# Fitting a nanobody to a VIT domain-containing protein

How does a binder cover oily side chains while satisfying the charges and backbone groups scattered among them? That is the problem at this site of strands and loops on a VIT domain-containing protein from the Microgenomates group. All structures and binding outcomes here are predictions, untested by experiment.

Target sequence: MFIKQAVRQEIEVAGDGTITKTVTIDYRNPAPPSNCNLEAGELCLNGLYRDWVRLYVPQGSELIEATGAEIETKVYEDLGKTVFETFYGDQAPLRPEGTKQLTFKYKLPFKLEKGNDYQLLIQKQPGTYNPEYEVILNGQQEIFELTADRQLQLSR

Starting nanobody (VHH): QVQLVESGGRLVQTGGSLRLSCAASGDTFSINTMGWFRQAPGKEREFVAAINLITRAKYYADSVAGRFTISRDNAKNTVALQMNSLKPEDTAIYYCAATSSVDDPVNMDYWGQGTQVTVSS

Co-folded model of the target and the binder:
Amino acid sequence: MFIKQAVRQEIEVAGDGTITKTVTIDYRNPAPPSNCNLEAGELCLNGLYRDWVRLYVPQGSELIEATGAEIETKVYEDLGKTVFETFYGDQAPLRPEGTKQLTFKYKLPFKLEKGNDYQLLIQKQPGTYNPEYEVILNGQQEIFELTADRQLQLSR
Amino acid sequence: QVQLVESGGRLVQTGGSLRLSCAASGDTFSINTMGWFRQAPGKEREFVAAINLITRAKYYADSVAGRFTISRDNAKNTVALQMNSLKPEDTAIYYCAATSSVDDPVNMDYWGQGTQVTVSS
Repeated sequence: MFIKQAVRQEIEVAGDGTITKTVTIDYRNPAPPSNCNLEAGELCLNGLYRDWVRLYVPQGSELIEATGAEIETKVYEDLGKTVFETFYGDQAPLRPEGTKQLTFKYKLPFKLEKGNDYQLLIQKQPGTYNPEYEVILNGQQEIFELTADRQLQLSR
Repeated sequence: QVQLVESGGRLVQTGGSLRLSCAASGDTFSINTMGWFRQAPGKEREFVAAINLITRAKYYADSVAGRFTISRDNAKNTVALQMNSLKPEDTAIYYCAATSSVDDPVNMDYWGQGTQVTVSS
């Protein structure tokens, strides 16, 4: 698996405490295009990439907008979470040296009381690459490589 | 194991106020968030309010924001729900709940037995 990912979470907390998140996932296929010559006996190893994408969010989150996906985003509940599910790569596979961006905008099922900091836990899956992570809260930015689970307390 | 005990549910008139209390006991060191859910007859259980016990951040459902206040009592591992401007649609069994999660207050690990709140017109 050679696909690189970068994740950006933008969090907007309105004056009334409404929380809206925009999660952007950037995929990059860093492999160079292969020169595939089967008549010369060469092996063609670089290829197109496609995948299912599932974003797990607090149960009751409402999807506002999803862009960059090739199919309509499905919304269902699983394991006490709401899941936004889509697919890329059928019509426009991620080519060698190509990029793809998926965006999910959604509203959380709870409001944050005025004067409180927003809490975010970002969990790293064991054995995965360390994606570049960017978190923005009302214009306040933090950028890091996700090497382990990360808990953030972000001021409004 | 964590045990949650609610108290304070009763009958009140529309426009009235009521305070619910919940105490947690047992292995409470891992509890980071406590809150309240409710379930009306024939409906799914829904989130009401939650408080992070470390940071004291408070979260509310849209339907109760501005009317209900969650707070941490001075007593260890006790939270309260102050309910003002009550409406008939607030009639439900109110459940105290707790979780080790710090950022997902709607996905709870532990539940109380519930206390009935009835709001009459």

Numbering is sequential along each chain, with no antibody scheme. Each variant is built on the best design so far, the incumbent, and compared with it.

## CDR3 and CDR2

What happens when D103E+D104T replaces two neighbouring aspartates in the binder's CDR3 loop? Computed binding goes down sharply. In the starting design, D103 lies against target Q119, L120 and L121 and hydrogen-bonds to the L121 backbone, while D104 touches target P58 and forms a salt bridge with target K81. Lengthening one acid and removing the other could disturb both sites, but the variant has no reliable pose to inspect.

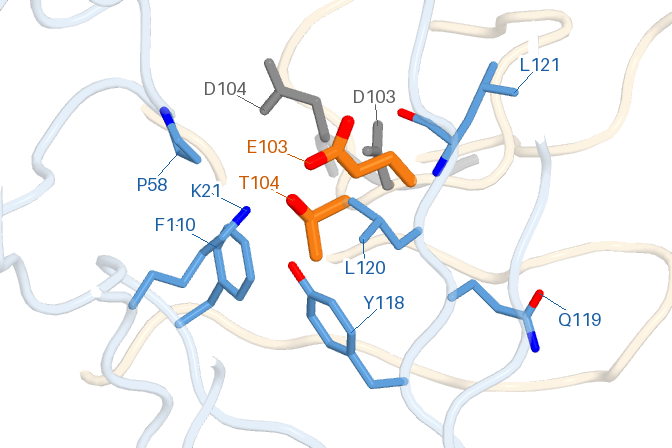
D103E+D104T near target P58, F110 and Y118 to L121, with old side chains gray, new ones orange and target residues blue. Throughout, dashed lines are the polar contacts of just the one model drawn; the text counts only contacts that most of the models share.

How does R56G+V102I fare? It outperforms the start in silico and becomes the incumbent. Binder V102 touches target Q151, and the larger isoleucine also reaches target L121, a natural hydrophobic partner. Binder position 56 only grazes target N116 before and after, so the added packing is the likelier cause, though neither substitution is tested alone.

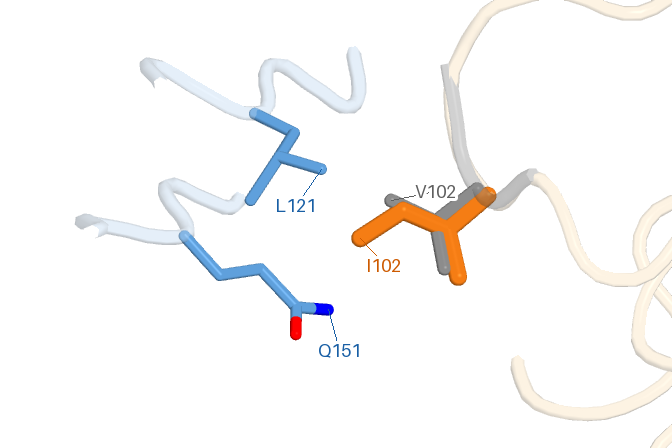
V102I beside target L121 and Q151.

What follows from K58E+P105L, a charge reversal in CDR2 plus a proline replacement in CDR3? Predicted binding is reduced. Binder E58 keeps the backbone hydrogen bonds to target E113 and N116, but puts a negative charge close to that of E113. Binder L105 rests on target F110, as proline does, while the salt bridge from binder D62 to target K107 disappears. Repulsion and an altered loop shape may both contribute.

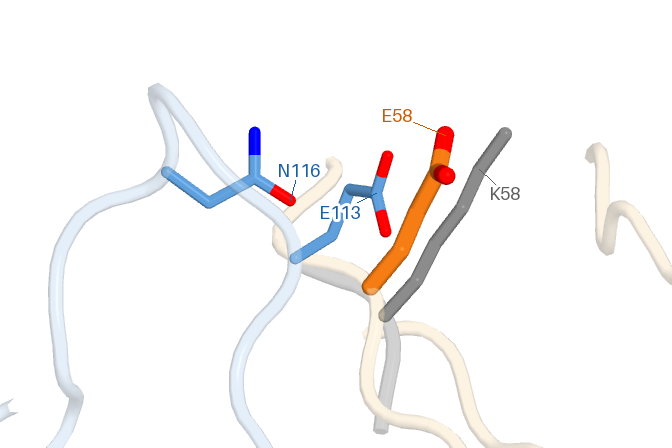
K58E beside target E113 and N116.

Where does T55A+D103T leave the design? It comes out far behind in the prediction. Binder A55 contacts target Q119, which T55 only brushes. Binder T103 still lies along target Q119, L120 and L121, but the hydrogen bond to the L121 backbone is gone. This suggests that filling the space cannot replace aspartate's well-placed acceptor.

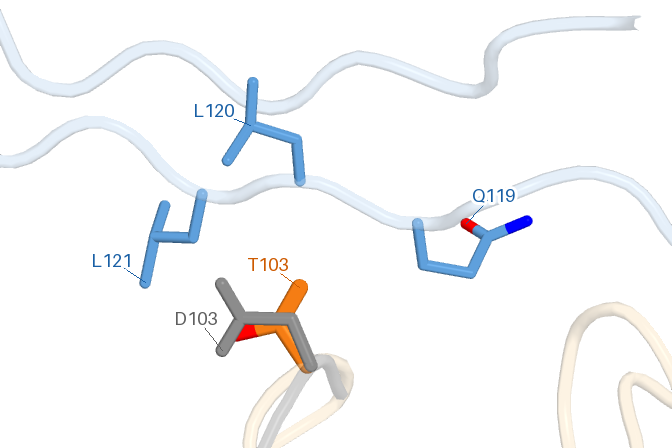
D103T beside target Q119, L120 and L121.

## CDR2 and the target's stretch from L112 to Q119

What do two serines, A57S+T99S, bring? The result is a predicted gain, and both are carried forward. Binder A57 simply leans on target N116, whereas serine's hydroxyl hydrogen-bonds to the backbone of target D117. Binder position 99 has no lasting target contact either way. The new bond is the apparent explanation, although an indirect effect of S99 remains possible.

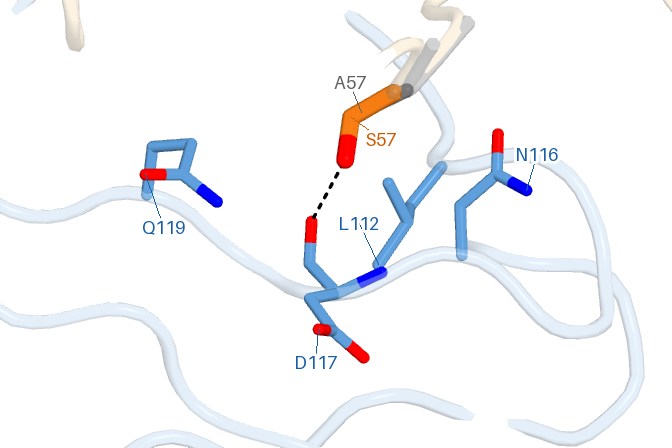
A57S among target L112, N116, D117 and Q119.

And if N52L exchanges an amide for a hydrocarbon of similar size? Computed binding goes up, making this the incumbent. Binder N52 hardly reaches target Q119, but leucine settles against it, and binder N107 picks up a contact with target G80. Glutamine has methylene groups beneath its polar tip, which may explain why a nonpolar neighbour suits it.

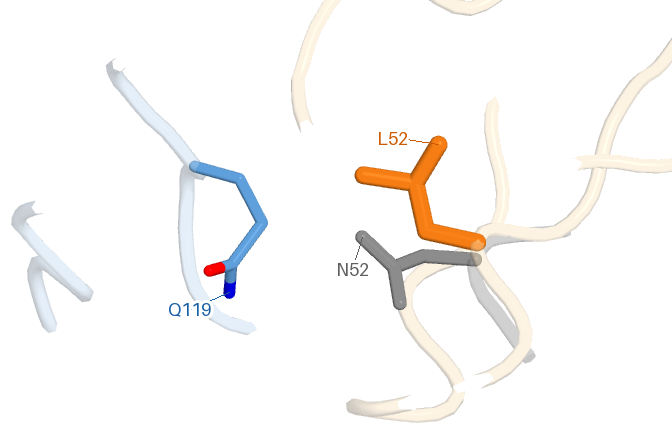
N52L beside target Q119.

How does the interface respond to K58A+Y59L? There is a large predicted loss, and no dependable pose emerges. In the incumbent, binder K58 forms a salt bridge with target E113. Binder Y59 nestles against target I19, F110 and L112 and hydrogen-bonds to the backbone of target Q119. The variant removes a charge, a ring and a hydroxyl together, so their shares cannot be separated.

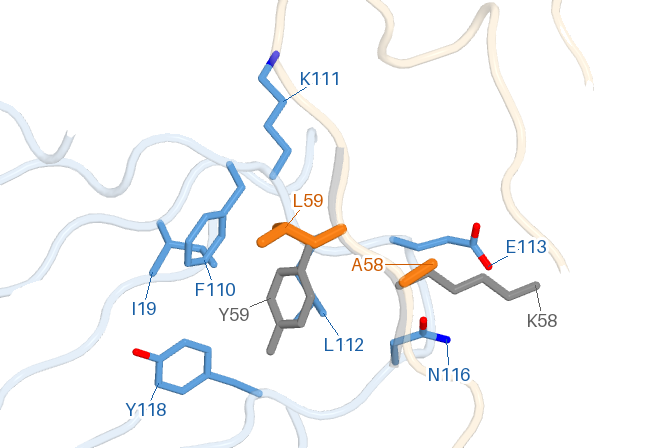
K58A+Y59L laid onto the earlier design's pose, near target I19, F110, L112 and E113.

What about F29S+S57N? This variant underperforms in silico. Binder position 29, in CDR1, makes no steady contact with the target. Binder N57 keeps the bond to the target D117 backbone and touches target L112 and N116, but lacks the hydrogen bond that S57 makes to target Q119 in the incumbent. Binder Y59 also loses its bond to Q119, so the larger amide may be nudging CDR2 out of place.

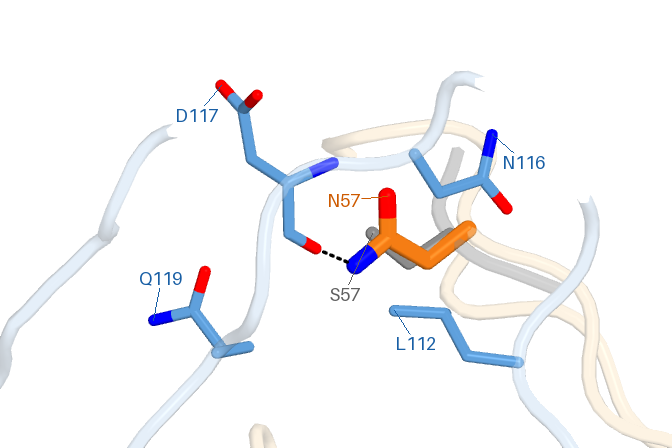
S57N among target L112, N116, D117 and Q119.

How does K58R+P105L, which keeps the positive charge, compare? Predicted binding is reduced. Binder R58 reproduces lysine's contacts, and L105 still meets target F110. Elsewhere, binder D62 switches its salt bridge from target K107 to K111, and binder Y59 loses its bond to the target backbone. Both variants containing P105L fall behind, hinting that proline's rigidity matters, though neither isolates it.

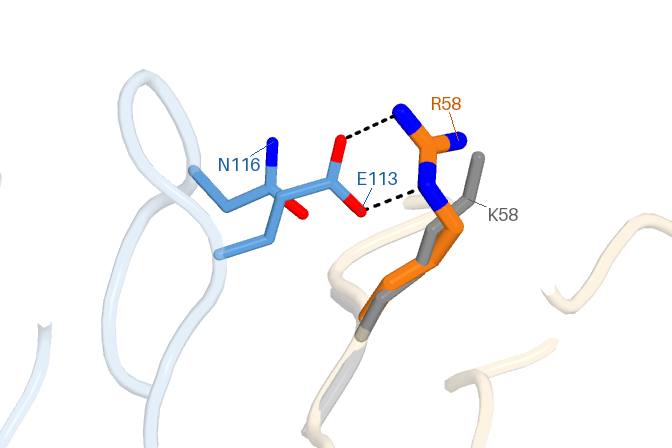
K58R beside target E113 and N116.

What is the effect of S57T+K58N? Computed binding drops steeply. Binder T57 touches target N116 but makes neither of serine's hydrogen bonds, perhaps because its extra methyl redirects the hydroxyl. Binder N58 keeps the backbone bonds, yet offers target E113 a neutral hydrogen bond in place of a salt bridge. Either change could be costly.

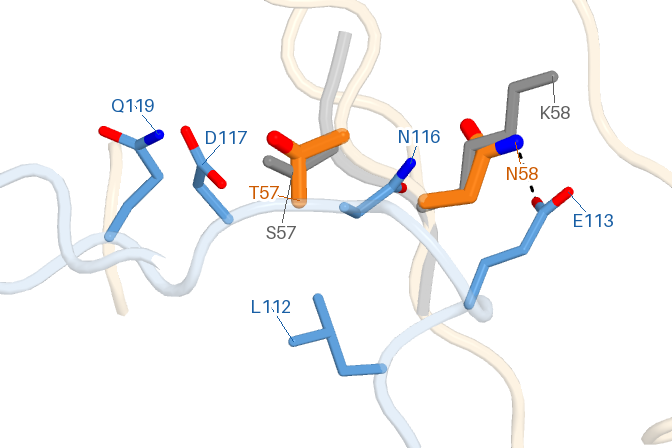
S57T+K58N near target E113, N116, D117 and Q119.

Which way does L52I+T55D move the prediction? The variant comes out far behind. Binder I52, branched closer to the backbone than leucine, loses steady contact with target Q119. Binder D55 gains a hydrogen bond to Q119 but leaves target Q153, while binder Y59 and D103 lose their contacts with Q119. One new bond apparently cannot repay the wider disruption around this glutamine.

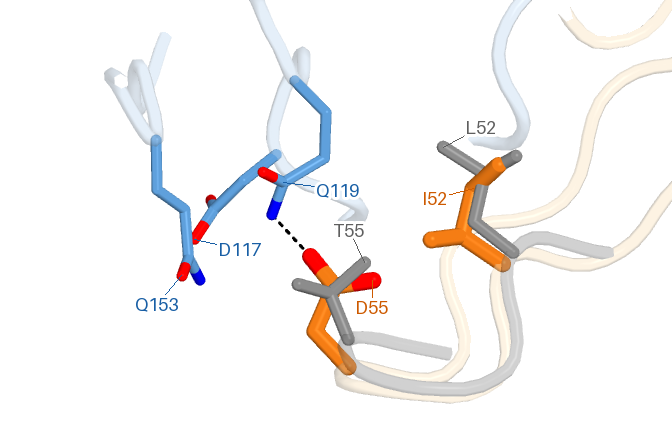
L52I+T55D near target D117, Q119 and Q153.

What if S57A+S100P restores the original alanine and adds a proline to CDR3? The outcome is a predicted loss. Without a hydroxyl, binder position 57 gives up its bonds to target D117 and Q119 and only skims the surface. That fits the other results at this position, although binder P100, which has no stable target contact, could also alter its loop.

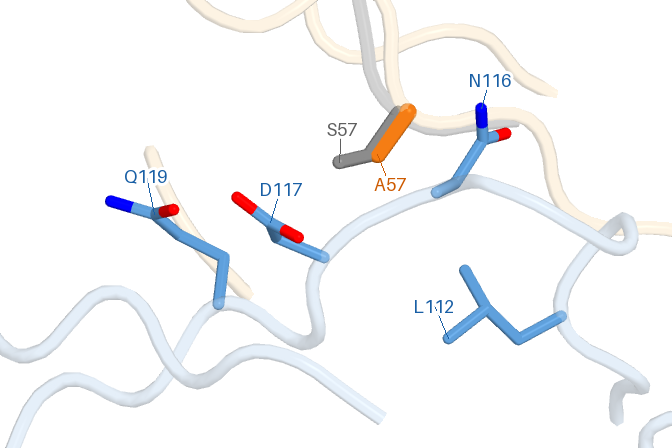
S57A among target L112, N116, D117 and Q119.

## Around target F110 and K81

What does D104H do alone? Predicted binding is greatly reduced. The histidine touches target P58 and F110, but the salt bridge to target K81 is lost, and binder I102 and D103 shed some of their packing. A small acid seems to position this part of CDR3 in a way that a bulkier, mostly neutral ring cannot.

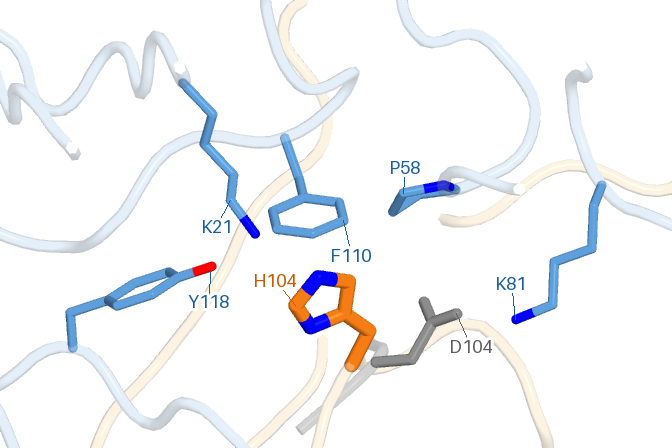
D104H near target P58, K81 and F110.

How do the larger side chains of D104Y+P105M fare? They underperform by a wide margin in silico. The pose is too uncertain to assign new contacts, but tyrosine lacks the charge that pairs with target K81, and methionine lacks proline's backbone constraint. Every variant replacing binder D104 shows a large predicted loss.

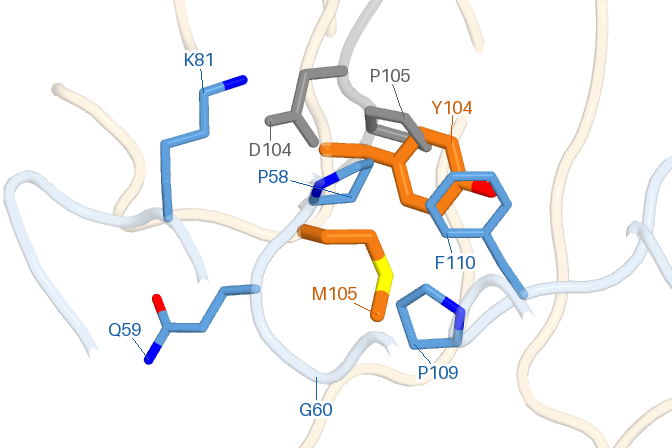
D104Y+P105M laid onto the earlier design's pose, near target P58, K81, P109 and F110.

What happens with Y59L when binder K58 stays in place? Computed binding goes down sharply. Leucine still contacts target F110 and L112, but misses target I19 and cannot hydrogen-bond to the target Q119 backbone. Binder D103 also slips away from target Q119 and L120. Hydrophobicity alone appears insufficient, since tyrosine supplies both reach and a polar tip.

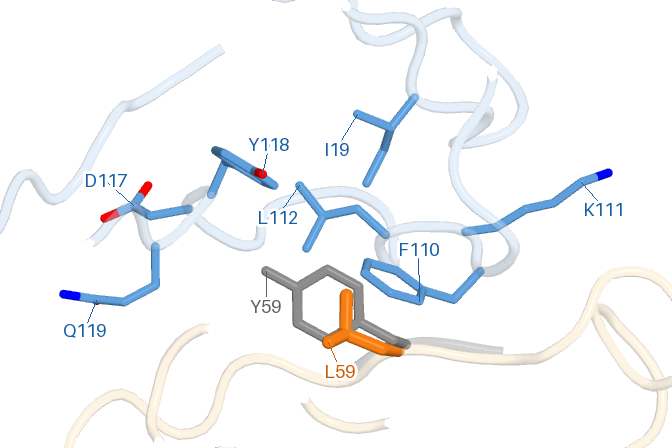
Y59L among target I19, F110, L112 and Q119.

And what does one extra carbon do in V106L? The variant comes out behind in the prediction. Binder V106 touches target P58, Q59 and F110, whereas leucine keeps F110 and trades the other two for target P109. Binder D62 loses contact with target K111, as does binder N107 with target G80. The compact valine probably fits this spot more closely.

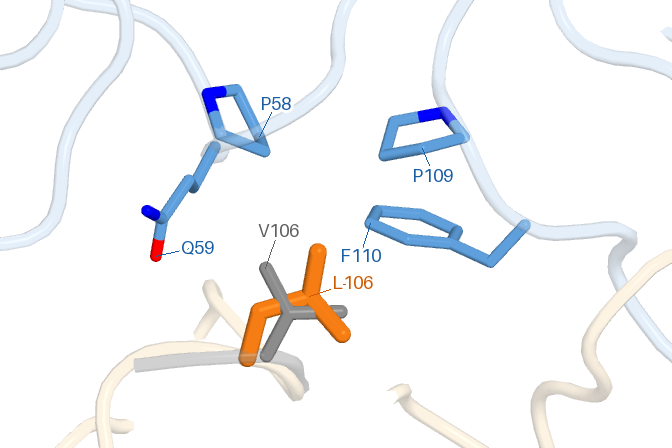
V106L among target P58, Q59, P109 and F110.

## The whole interface

The best design carries N52L+R56G+A57S+T99S+V102I. It far outperforms the start in silico, and its interface is predicted with confidence.

Final sequence: QVQLVESGGRLVQTGGSLRLSCAASGDTFSINTMGWFRQAPGKEREFVAAILLITGSKYYADSVAGRFTISRDNAKNTVALQMNSLKPEDTAIYYCAASSSIDDPVNMDYWGQGTQVTVSS

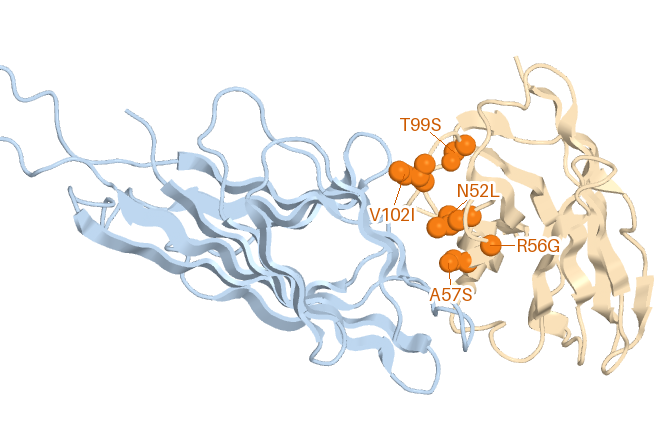
The final complex, with the target pale blue, the binder pale orange and side chains that differ from the start as orange spheres.

The predictions favor a binder that surrounds target F110 with nonpolar surface, here from F47, Y59, P105 and V106, and adds precisely placed polar contacts. Binder K58 and Y60 pair backbone to backbone with target E113 and K111. Binder K58, D62 and D104 meet the opposite charges of target E113, K107 and K81, respectively.

In CDR2, they favor leucine at 52 against target Q119, a small hydroxyl at 57 and tyrosine at 59. In CDR3, they favor isoleucine at 102 against target L121, short acids at 103 and 104, proline at 105 and valine at 106. The evidence is most direct at binder positions 52, 59, 104 and 106, where single substitutions isolate the effect.

They disfavor removing or reversing the paired charges, adding bulk at binder positions 57, 105 or 106, and giving up the hydrogen bonds to the backbone of target D117, Q119 and L121, even when the replacement still touches the target.